The binder covers a patch of the target made of one face of a helix, a short strand and neighbouring loops, where hydrophobic side chains lie among charged ones. The target is the 4Fe-4S cluster-binding subunit of a bacterial molybdopterin oxidoreductase, and the binder is an antibody Fv. All structures and binding outcomes here come from computation, not measurement.

Target sequence: MKKELICISCPLGCHLTVDADNKTVTGNTCKRGEVYGLNEVINPVRVITSTVKIEGARLPVLPVKTNGAIPKSLNFEAIKVINDVICKAPIKVGDIIIKDILGTGVDVVASRSLN

Starting design: VH: QVQLQQSGPELVRPGASVKISCKASGYTSTGRAINWVKQRPGQGLEWIGWIYFAGGVTKYNEKFKGKATLTVDKSSSTAFMQLSSLTSEDSAVYFCATRDSDGFDYWGQGTTVTVSS VL: DIVMTQAAFSNPVTLGTSASISCRSSKSLLEGDLDKFLYWYLQRPGQSPQLLIYRVSTRASGVPDRFSGSGSGTDFALRISRVEAEDVGVYYCGQDFENTETFGTGTKLELK

Structure prediction before any mutation:
């Protein structure tokens, strides 16, 4: 599988072609571009933002986000947990809603307070 | 206050299965996992796996795949562990535990399983 | 699997003196500059384990300040100043690096 992206590892902004199947990168002018290209295709990480159900609040859902990035490959399983969570008001911004999601060491926290 | 209350002791025959429970209370969110830990008599602690109440997502220590099966009943806030094809090696105390800080802050009282012919 | 190694027994200690318990991991638990994947538990006779220390050196709620954790990478220690009779038991280190859980073999604290 080949993907194209712009390297952000140096000011040149190289146009990279990454072949994930062969683990090769072309278009880079330095080693940092090769490493960047492979990491973005092979092991991408993302912050997840979503909502969970909340009981006893003025609104029926609570915005949440991960407090760090988790592997993109875990998105489906993470959403499976998030979609089935129920929390109880009151909630303050930053409160831990899901502890240690999927064993990643990353928590899912409230993005806003709700009473 | 978070509390974990486990089911009582089990005396079972080799080759049988047993299912033990861990009832959780005091949570304000179902976004917690229950971890299971084995301790043989006079021995240390072995992590078996975890299960989330929300979504029923699991992870197992490879050593216990095929031996332990983790399930939950969200409506009763109860986690279960079934042990199959029991042998004398399965005789142990089994704890449930959960994180609040980053470590296992809360532990059940333990359930003794004795496999005897 | 990351193997956590502890001596089975501490040197016997006199009440009111200090004890130190060591734990060594088979793989570095350092992620970047952060050591945060190491825990200490005490199991008193007939009881469930009790969390003492998380993130290498942070005391859990209700744990006296005579317990302190230290170390980095592969070598970690729990220090108990002014040992009391209630400190008798087995001390386990634990790790959760790379989404796996393993415990040390346990070190029994003995009084002279």
């Amino acid at each position: 599988m080949k993907k194209e992206l712009i390297c952000i590892s140096c000011p040149l902004g190289c146009h990279l072609t990454v072949d994930a199947d062969n683990k090769t990168v072309t278009g880079n002018t330095c080693k940092r571009g090769e490493v960047y290209g492979l990491n973005e295709v092979i092991n991408p990480v993302r912050v997840i933002t979503s909502t969970v159900k909340i009981e006893g609040a003025r609104l029926p859902v609570l915005p949440v986000k991960t407090n760090g990035a988790i592997p993109k490959s875990l998105n489906f399983e993470a959403i499976k947990v998030i979609n089935d969570v129920i929390c109880k008001a009151p909630i303050k911004v930053g409160d831990i809603i899901i502890k240690d999601i999927l064993g990643t060491g990353v928590d899912v926290v409230a993005s806003r307070s709700l009473n | 206050q978070v509390q974990l209350q486990q089911s009582g002791p089990e005396l079972v025959r080799p080759g049988a299965s047993v299912k033990i429970s861990c009832k959780a209370s005091g949570y304000t969110s179902t976004g917690r996992a229950i971890n299971w830990v084995k301790q043989r008599p006079g021995q240390g602690l072995e992590w078996i796996g975890w299960i989330y109440f929300a979504g029923g997502v699991t992870k197992y220590n490879e050593k216990f795949k095929g031996k332990a099966t983790l399930t939950v009943d969200k409506s009763s806030s109860t986690a279960f562990m079934q042990l199959s094809s029991l042998t004398s090696e399965d005789s142990a105390v089994y704890f449930c535990a959960t994180r609040d800080s980053d470590g296992f802050d809360y532990w059940g009282q333990g359930t003794t399983v004795t496999v005897s012919s | 699997d990351i193997v956590m190694t502890q001596a089975a027994f501490s040197n016997p200690v006199t009440l009111g003196t200090s004890a130190s318990i060591s734990c060594r991991s088979s793989k570095s638990l350092l992620e970047g500059d952060l050591d945060k994947f190491l825990y200490w538990y005490l199991q008193r006779p007939g009881q469930s384990p009790q969390l003492l220390i998380y993130r290498v050196s942070t005391r859990a709620s209700g744990v006296p300040d005579r317990f302190s954790g230290s170390g980095s990478g592969t070598d970690f220690a729990l220090r108990i100043s002014r040992v009391e009779a209630e400190d008798v038991g087995v001390y386990y280190c634990g790790q959760d690096f790379e989404n796996t859980e393993t415990f040390g073999t346990g070190t029994k604290l003995e009084l002279k």

Binder residues are marked VH or VL and numbered sequentially along each chain, not by an antibody scheme.

At the start, CDR-H1 hydrogen-bonds to the target backbone at Ile86, Lys88, Ile97 and Lys99. CDR-H2 rests against the target's helix and its Leu102, CDR-H3 forms salt bridges with target Lys99 and Asp100, and CDR-L3 reaches target Leu102 and Gly103. Each trial modifies the baseline, the best design so far, and is compared with it.

## Trial 1

Does VH T30N+R32Q make the antibody a weaker binder of the target?

Prediction: No, a stronger one.

VH Thr30, in CDR-H1, hydrogen-bonds to the backbone of target Ile86. Asparagine keeps those bonds, reaches the backbone of target Asp84 and rests against target Val85. VH Arg32 lies against target Lys99, whereas glutamine makes no lasting contact.

The amide's longer reach and the removal of a positive charge beside a lysine may both help. The gain comes despite lost hydrogen bonds from VH Ser29, Gly31 and Tyr52, and despite like charges drawing together: VL Arg55 near target Lys99, and VL Asp96 near target Asp100. Both mutations enter the baseline.

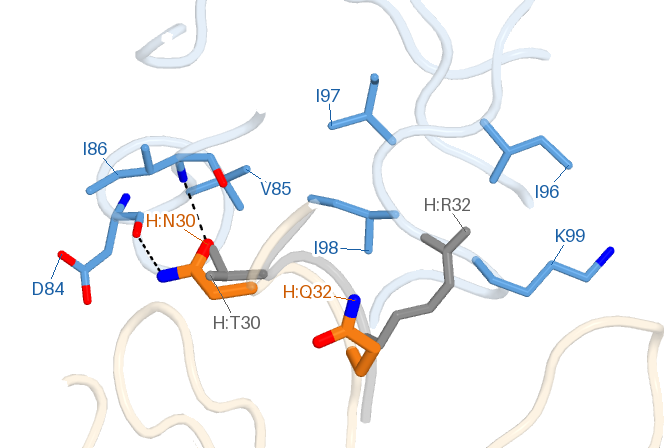
VH T30N+R32Q near target Asp84 to Ile86 and Ile96 to Lys99, with old side chains in gray, new ones in orange and target residues in blue. Throughout, dashed lines are the polar contacts of just the one model drawn; some don't hold up in repeat predictions, and the text doesn't count them.

## Trial 2

Is complex formation favoured or disfavoured by VH G31S + VL T100I?

Prediction: Favoured.

VH Gly31 only grazes the target. Serine settles against target Val85 and Ile98 and hydrogen-bonds to the backbone of target Ile97, although VH Thr28 and Asn30 each lose a backbone-to-backbone bond. VL position 100, in CDR-L3, has no stable contact before or after. A small polar side chain filling a gap is the likelier explanation, but serine is not tested alone. Both mutations are carried forward.

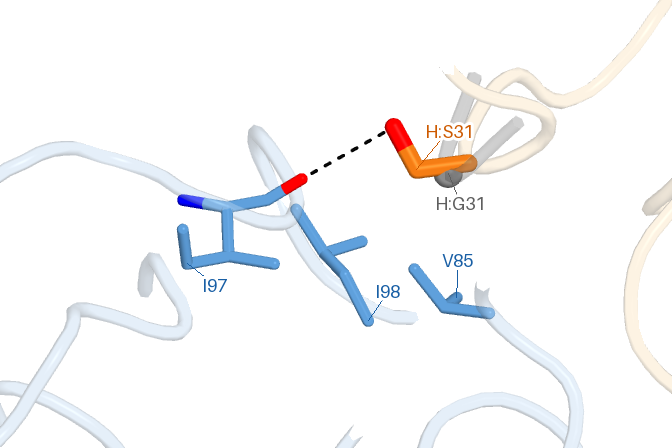
VH G31S beside target Val85, Ile97 and Ile98.

## Trial 3

True or false: VH S29R+Y52L would boost affinity for the target.

Prediction: False; computed affinity falls sharply.

In the baseline, VH Ser29 brushes target Ile86 and Cys87. VH Tyr52, in CDR-H2, sits against target Val81 and Leu102 and hydrogen-bonds to the latter's backbone. The variant cannot be placed reliably, so its contacts are unknown. Leucine is hydrophobic but lacks tyrosine's ring and hydroxyl, which may matter here, though the arginine could also contribute. The baseline stands.

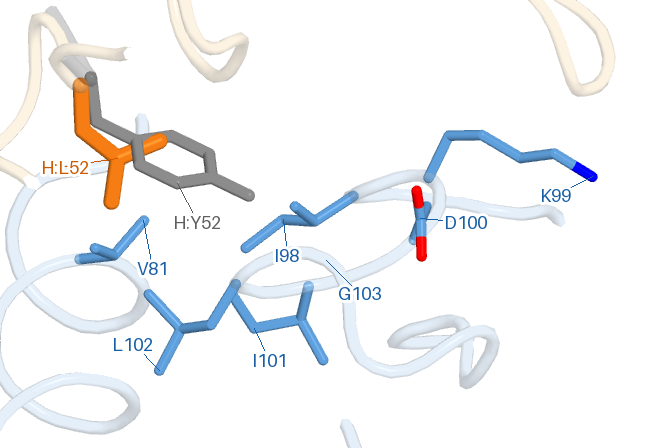
VH Y52L laid onto the baseline pose, near target Val81 and Ile98 to Gly103.

## Trial 4

Would dropping VH N30E+G55S from the panel mean missing a better binder?

Prediction: No, drop it; binding is expected to decline steeply.

VH Asn30 and VH Gly55 both hydrogen-bond to target Asp84, the glycine through its own backbone in CDR-H2. No dependable model of the new complex emerges. Glutamate cannot donate hydrogen bonds as asparagine does and may repel that aspartate, while serine may disturb a turn suited to glycine. Neither mutation is kept.

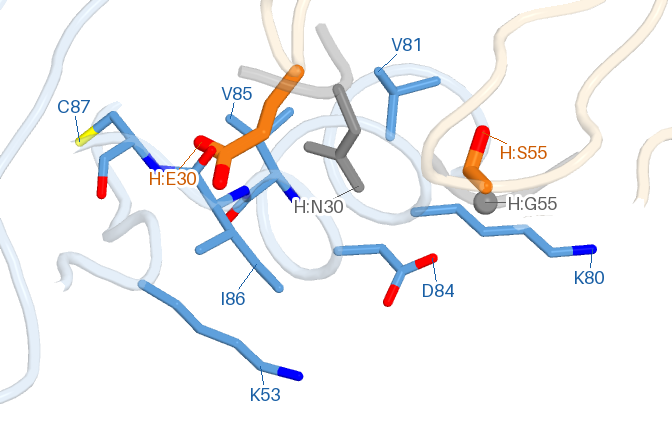
VH N30E+G55S laid onto the baseline pose, near target Lys80, Val81 and Asp84 to Cys87.

## Trial 5

Is VH G55D+D102Q worth making?

Prediction: Probably not; binding is predicted to fall a long way.

Aspartate at VH 55 puts a negative charge where glycine bonds to the acidic target Asp84. Glutamine at VH 102, in CDR-H3, removes the charge that pairs with target Lys99. Either could hurt, but the variant's position on the target is too uncertain to show new contacts. The baseline is unchanged.

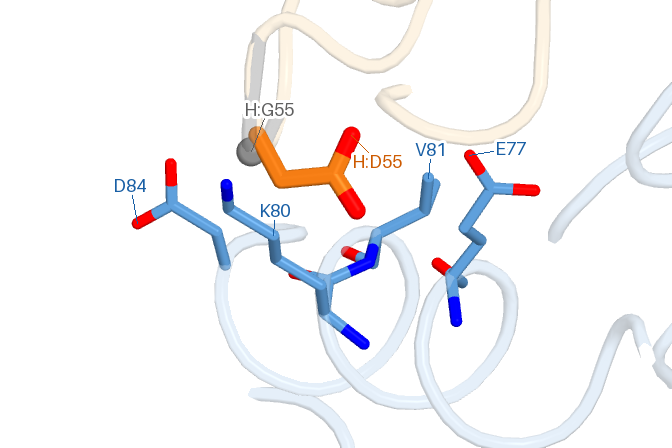
VH G55D laid onto the baseline pose, beside target Glu77, Lys80, Val81 and Asp84.

## Trial 6

Would the VH R99K+S101N variant be preferred over the baseline for engaging the target?

Prediction: Yes, it is modelled to bind better.

VH Arg99, in CDR-H3, forms a salt bridge with target Asp100, while the lysine replacing it holds no steady contact. VH position 101 only skims target Lys99, as either serine or asparagine. The salt bridge from VH Asp102 to target Lys99 also disappears. The contacts do not explain the gain, but it suggests that these bridges are dispensable. Both mutations join the baseline.

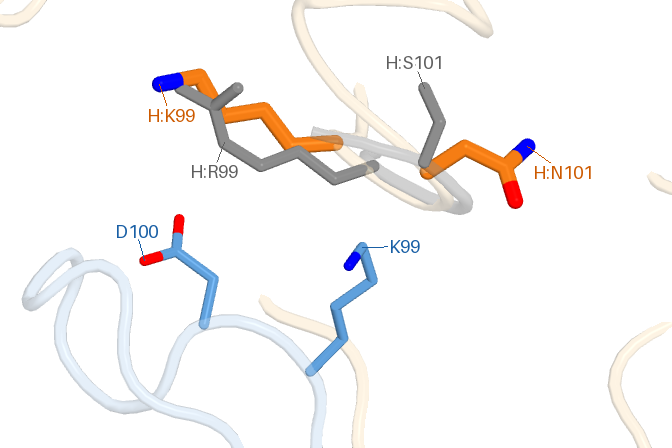
VH R99K+S101N beside target Lys99 and Asp100.

## Trial 7

Does VH G55R+V57P weaken binding to the target?

Prediction: Yes, modelled binding is much weaker.

Both positions face the target's helix: VH Gly55 bonds to target Asp84, and VH Val57 leans on target Glu77, Lys80 and Val81. The variant finds no convincing placement. Arginine complements the nearby acids in charge, but its bulk may not fit, and proline may distort the CDR-H2 backbone. Both are left behind.

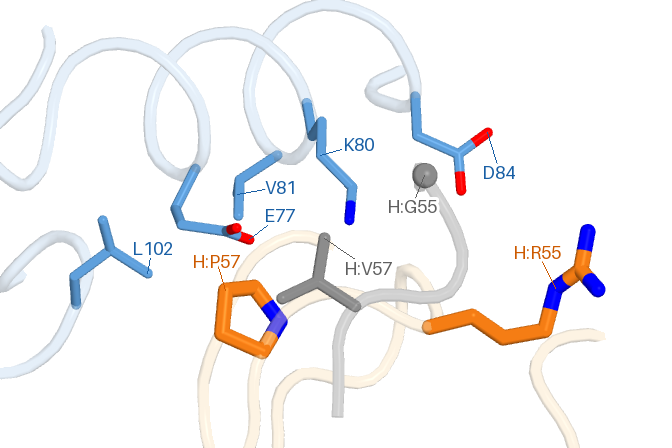
VH G55R+V57P with target Glu77, Lys80, Val81, Asp84 and Leu102.

## Trial 8

Does VH S29R+D100N favour or disfavour formation of the complex?

Prediction: It disfavours it.

Arginine at VH 29 lies against target Cys87 and Ile97, where serine makes only glancing contact. VH position 100 hardly reaches target Lys99 in either form. Neutralising VH Asp100 may remove a longer-range attraction to that lysine, or arginine may pay a price for sitting on a nonpolar surface. More contact need not mean better predicted binding, and the baseline stays.

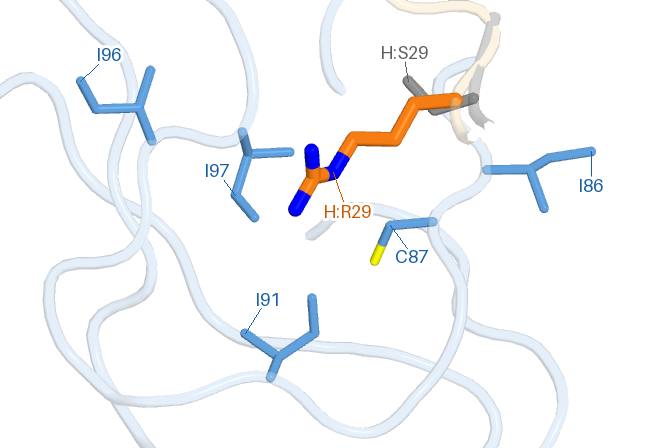
VH S29R near target Ile86, Cys87, Ile91, Ile96 and Ile97.

## Trial 9

True or false: VH N30T+Y52H would raise the antibody's affinity.

Prediction: False; expected affinity is far lower.

Histidine at VH 52 keeps tyrosine's contacts with target Val81 and Leu102 and adds target Ile101. Threonine at VH 30, however, loses the hold on target Asp84, Val85 and Ile86 and merely grazes target Ile96 and Ile97. VH Ser31 also gives up its packing against target Val85 and Ile98. CDR-H1 seems to have shifted, and either mutation could be responsible. Neither is retained.

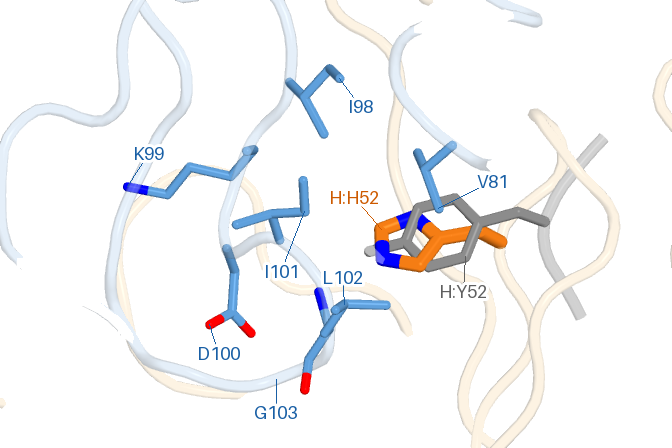
VH Y52H near target Val81 and Ile98 to Gly103.

## Trial 10

If VH N30I+S31I is left out, is a better binder being missed?

Prediction: No, leave it out; computed binding is far poorer.

VH Asn30 and Ser31 combine packing with hydrogen bonds to the target backbone. Isoleucine might seem a match for target Val85 and Ile98, but its branched side chain cannot hydrogen-bond and may crowd the site. This remains an inference, since the variant yields no trustworthy complex. The baseline holds.

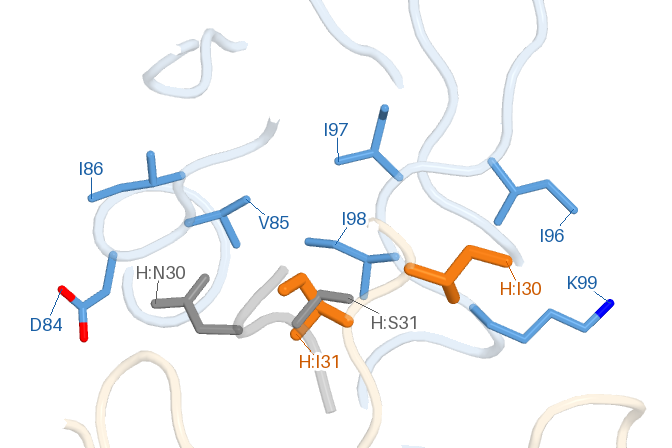
VH N30I+S31I with target Asp84 to Ile86 and Ile96 to Lys99.

## Trial 11

Would VH T28G+Y52K be worthwhile?

Prediction: Probably not; a large loss of binding is expected.

VH Thr28 has only faint contact with target Lys88, though glycine could loosen CDR-H1. Lysine at VH 52 would put a charge where an aromatic ring meets the hydrophobic target Val81 and Leu102. That looks the greater cost, but there is no reliable bound structure to check it against. Neither mutation is adopted.

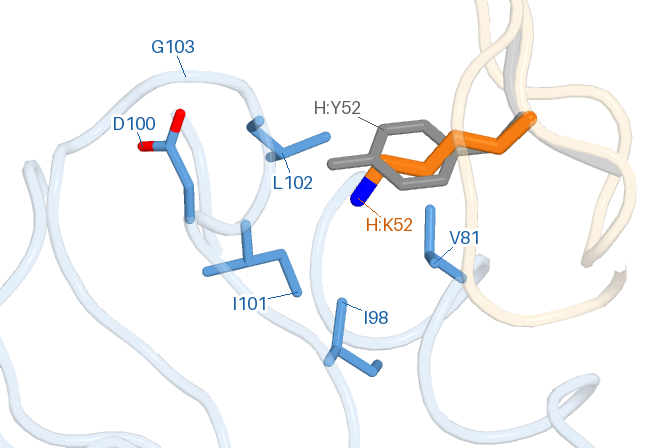
VH Y52K laid onto the baseline pose, near target Val81, Ile98 and Asp100 to Gly103.

## Trial 12

Would VH Y52H+V57A engage the target better than the baseline does?

Prediction: No, the baseline is modelled to bind far better.

VH Tyr52 and Val57 both cover target Val81, and both replacements are smaller. The variant's binding mode is unresolved, but thinner hydrophobic packing against the helix is a plausible cause. Histidine also features in the decline of trial 9, although it is accompanied by another mutation each time. The baseline is kept.

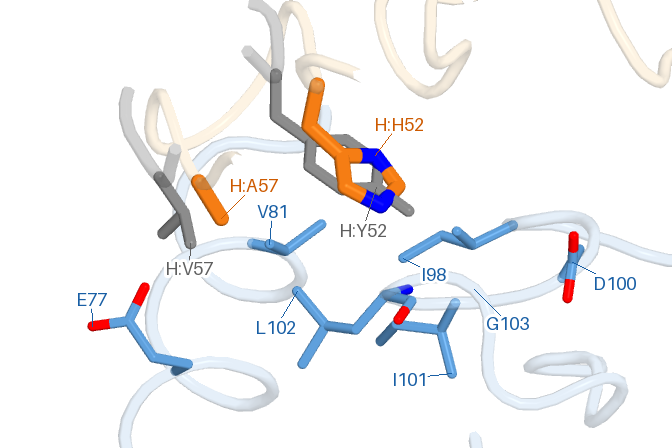
VH Y52H+V57A near target Glu77, Val81, Ile98 and Asp100 to Gly103.

## Trial 13

Does VH N30T + VL E101F make for a weaker binder?

Prediction: Yes, much weaker in the model.

Threonine at VH 30 bonds to the backbone of target Ile86 but lacks asparagine's contacts with target Asp84 and Val85. VL position 101, in CDR-L3, has no persistent contact as glutamate or phenylalanine. Gains elsewhere, including a salt bridge from VH Lys99 to target Asp100, do not compensate. With trials 1 and 9, this suggests a preference for asparagine, though the phenylalanine could act indirectly. Both mutations are set aside.

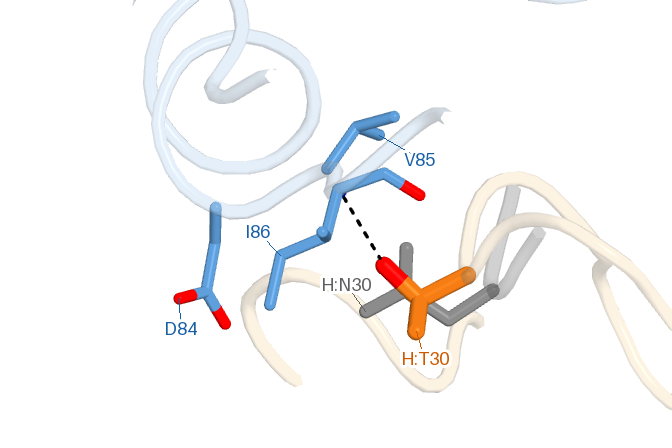
VH N30T beside target Asp84, Val85 and Ile86.

## Trial 14

Is the complex favoured or disfavoured by VH D100N+N101F?

Prediction: Disfavoured.

Both CDR-H3 positions only brush target Lys99 before and after, so the phenylalanine ring gains no real packing. VL Arg55 now comes close to that lysine. As in trial 8, losing the charge of VH Asp100 may worsen the local electrostatics, though this mutation is never tested alone. The baseline remains.

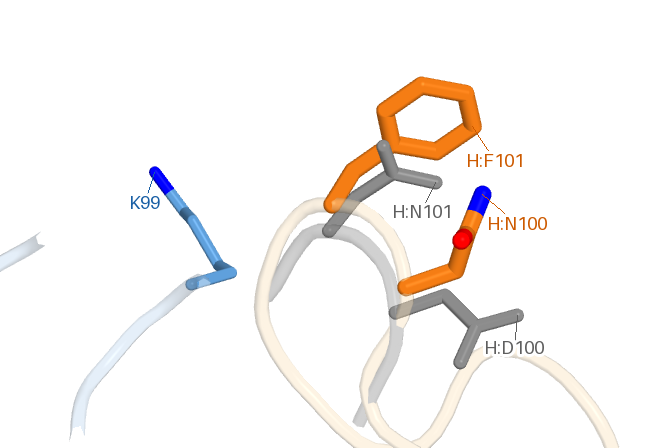
VH D100N+N101F beside target Lys99.

## The resulting design

The best design comes from trial 6 and carries VH T30N+G31S+R32Q+R99K+S101N with VL T100I. It is predicted to bind far better than the starting design, and its interface is modelled with confidence.

Final design: VH: QVQLQQSGPELVRPGASVKISCKASGYTSNSQAINWVKQRPGQGLEWIGWIYFAGGVTKYNEKFKGKATLTVDKSSSTAFMQLSSLTSEDSAVYFCATKDNDGFDYWGQGTTVTVSS VL: DIVMTQAAFSNPVTLGTSASISCRSSKSLLEGDLDKFLYWYLQRPGQSPQLLIYRVSTRASGVPDRFSGSGSGTDFALRISRVEAEDVGVYYCGQDFENIETFGTGTKLELK

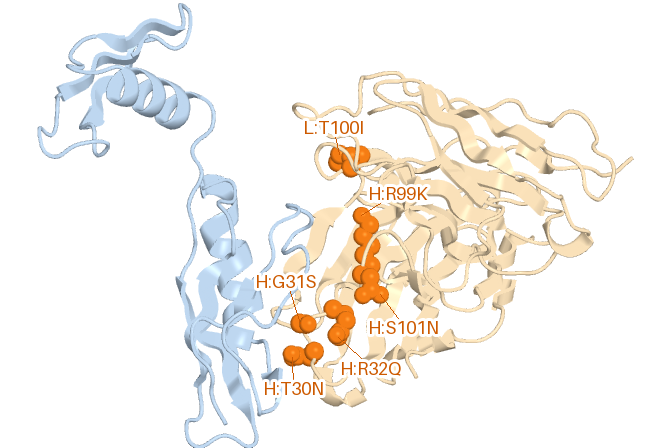
The whole final complex, with the target in pale blue, the binder in pale orange and side chains that differ from the start as orange spheres.

## What this target wants

The predictions favour an interface carried by CDR-H1 and CDR-H2, though the mutations come in pairs and preferences at single positions are inferred. In CDR-H1, they favour compact polar side chains that pack while hydrogen-bonding to the target backbone: VH Asn30 at target Asp84 to Ile86, and VH Ser31 at target Val85, Ile97 and Ile98.

In CDR-H2, they favour aromatic VH Tyr52 against target Val81 and Leu102, no side chain at VH Gly55 beside target Asp84, and hydrophobic VH Val57 on the helix. VH Trp50, VH Ala54 and VL Asn99 add packing, and framework VH Lys74 forms a salt bridge with target Asp84, but these positions are untested.

Predicted binding falls in variants that replace VH Asn30, Tyr52, Gly55 or Val57, enlarge VH Ser31, put arginine at VH 29 or neutralise VH Asp100, so these changes are best avoided. The predictions appear to value a close fit around target Val81, Asp84, Val85 and Leu102 above salt bridges from CDR-H3.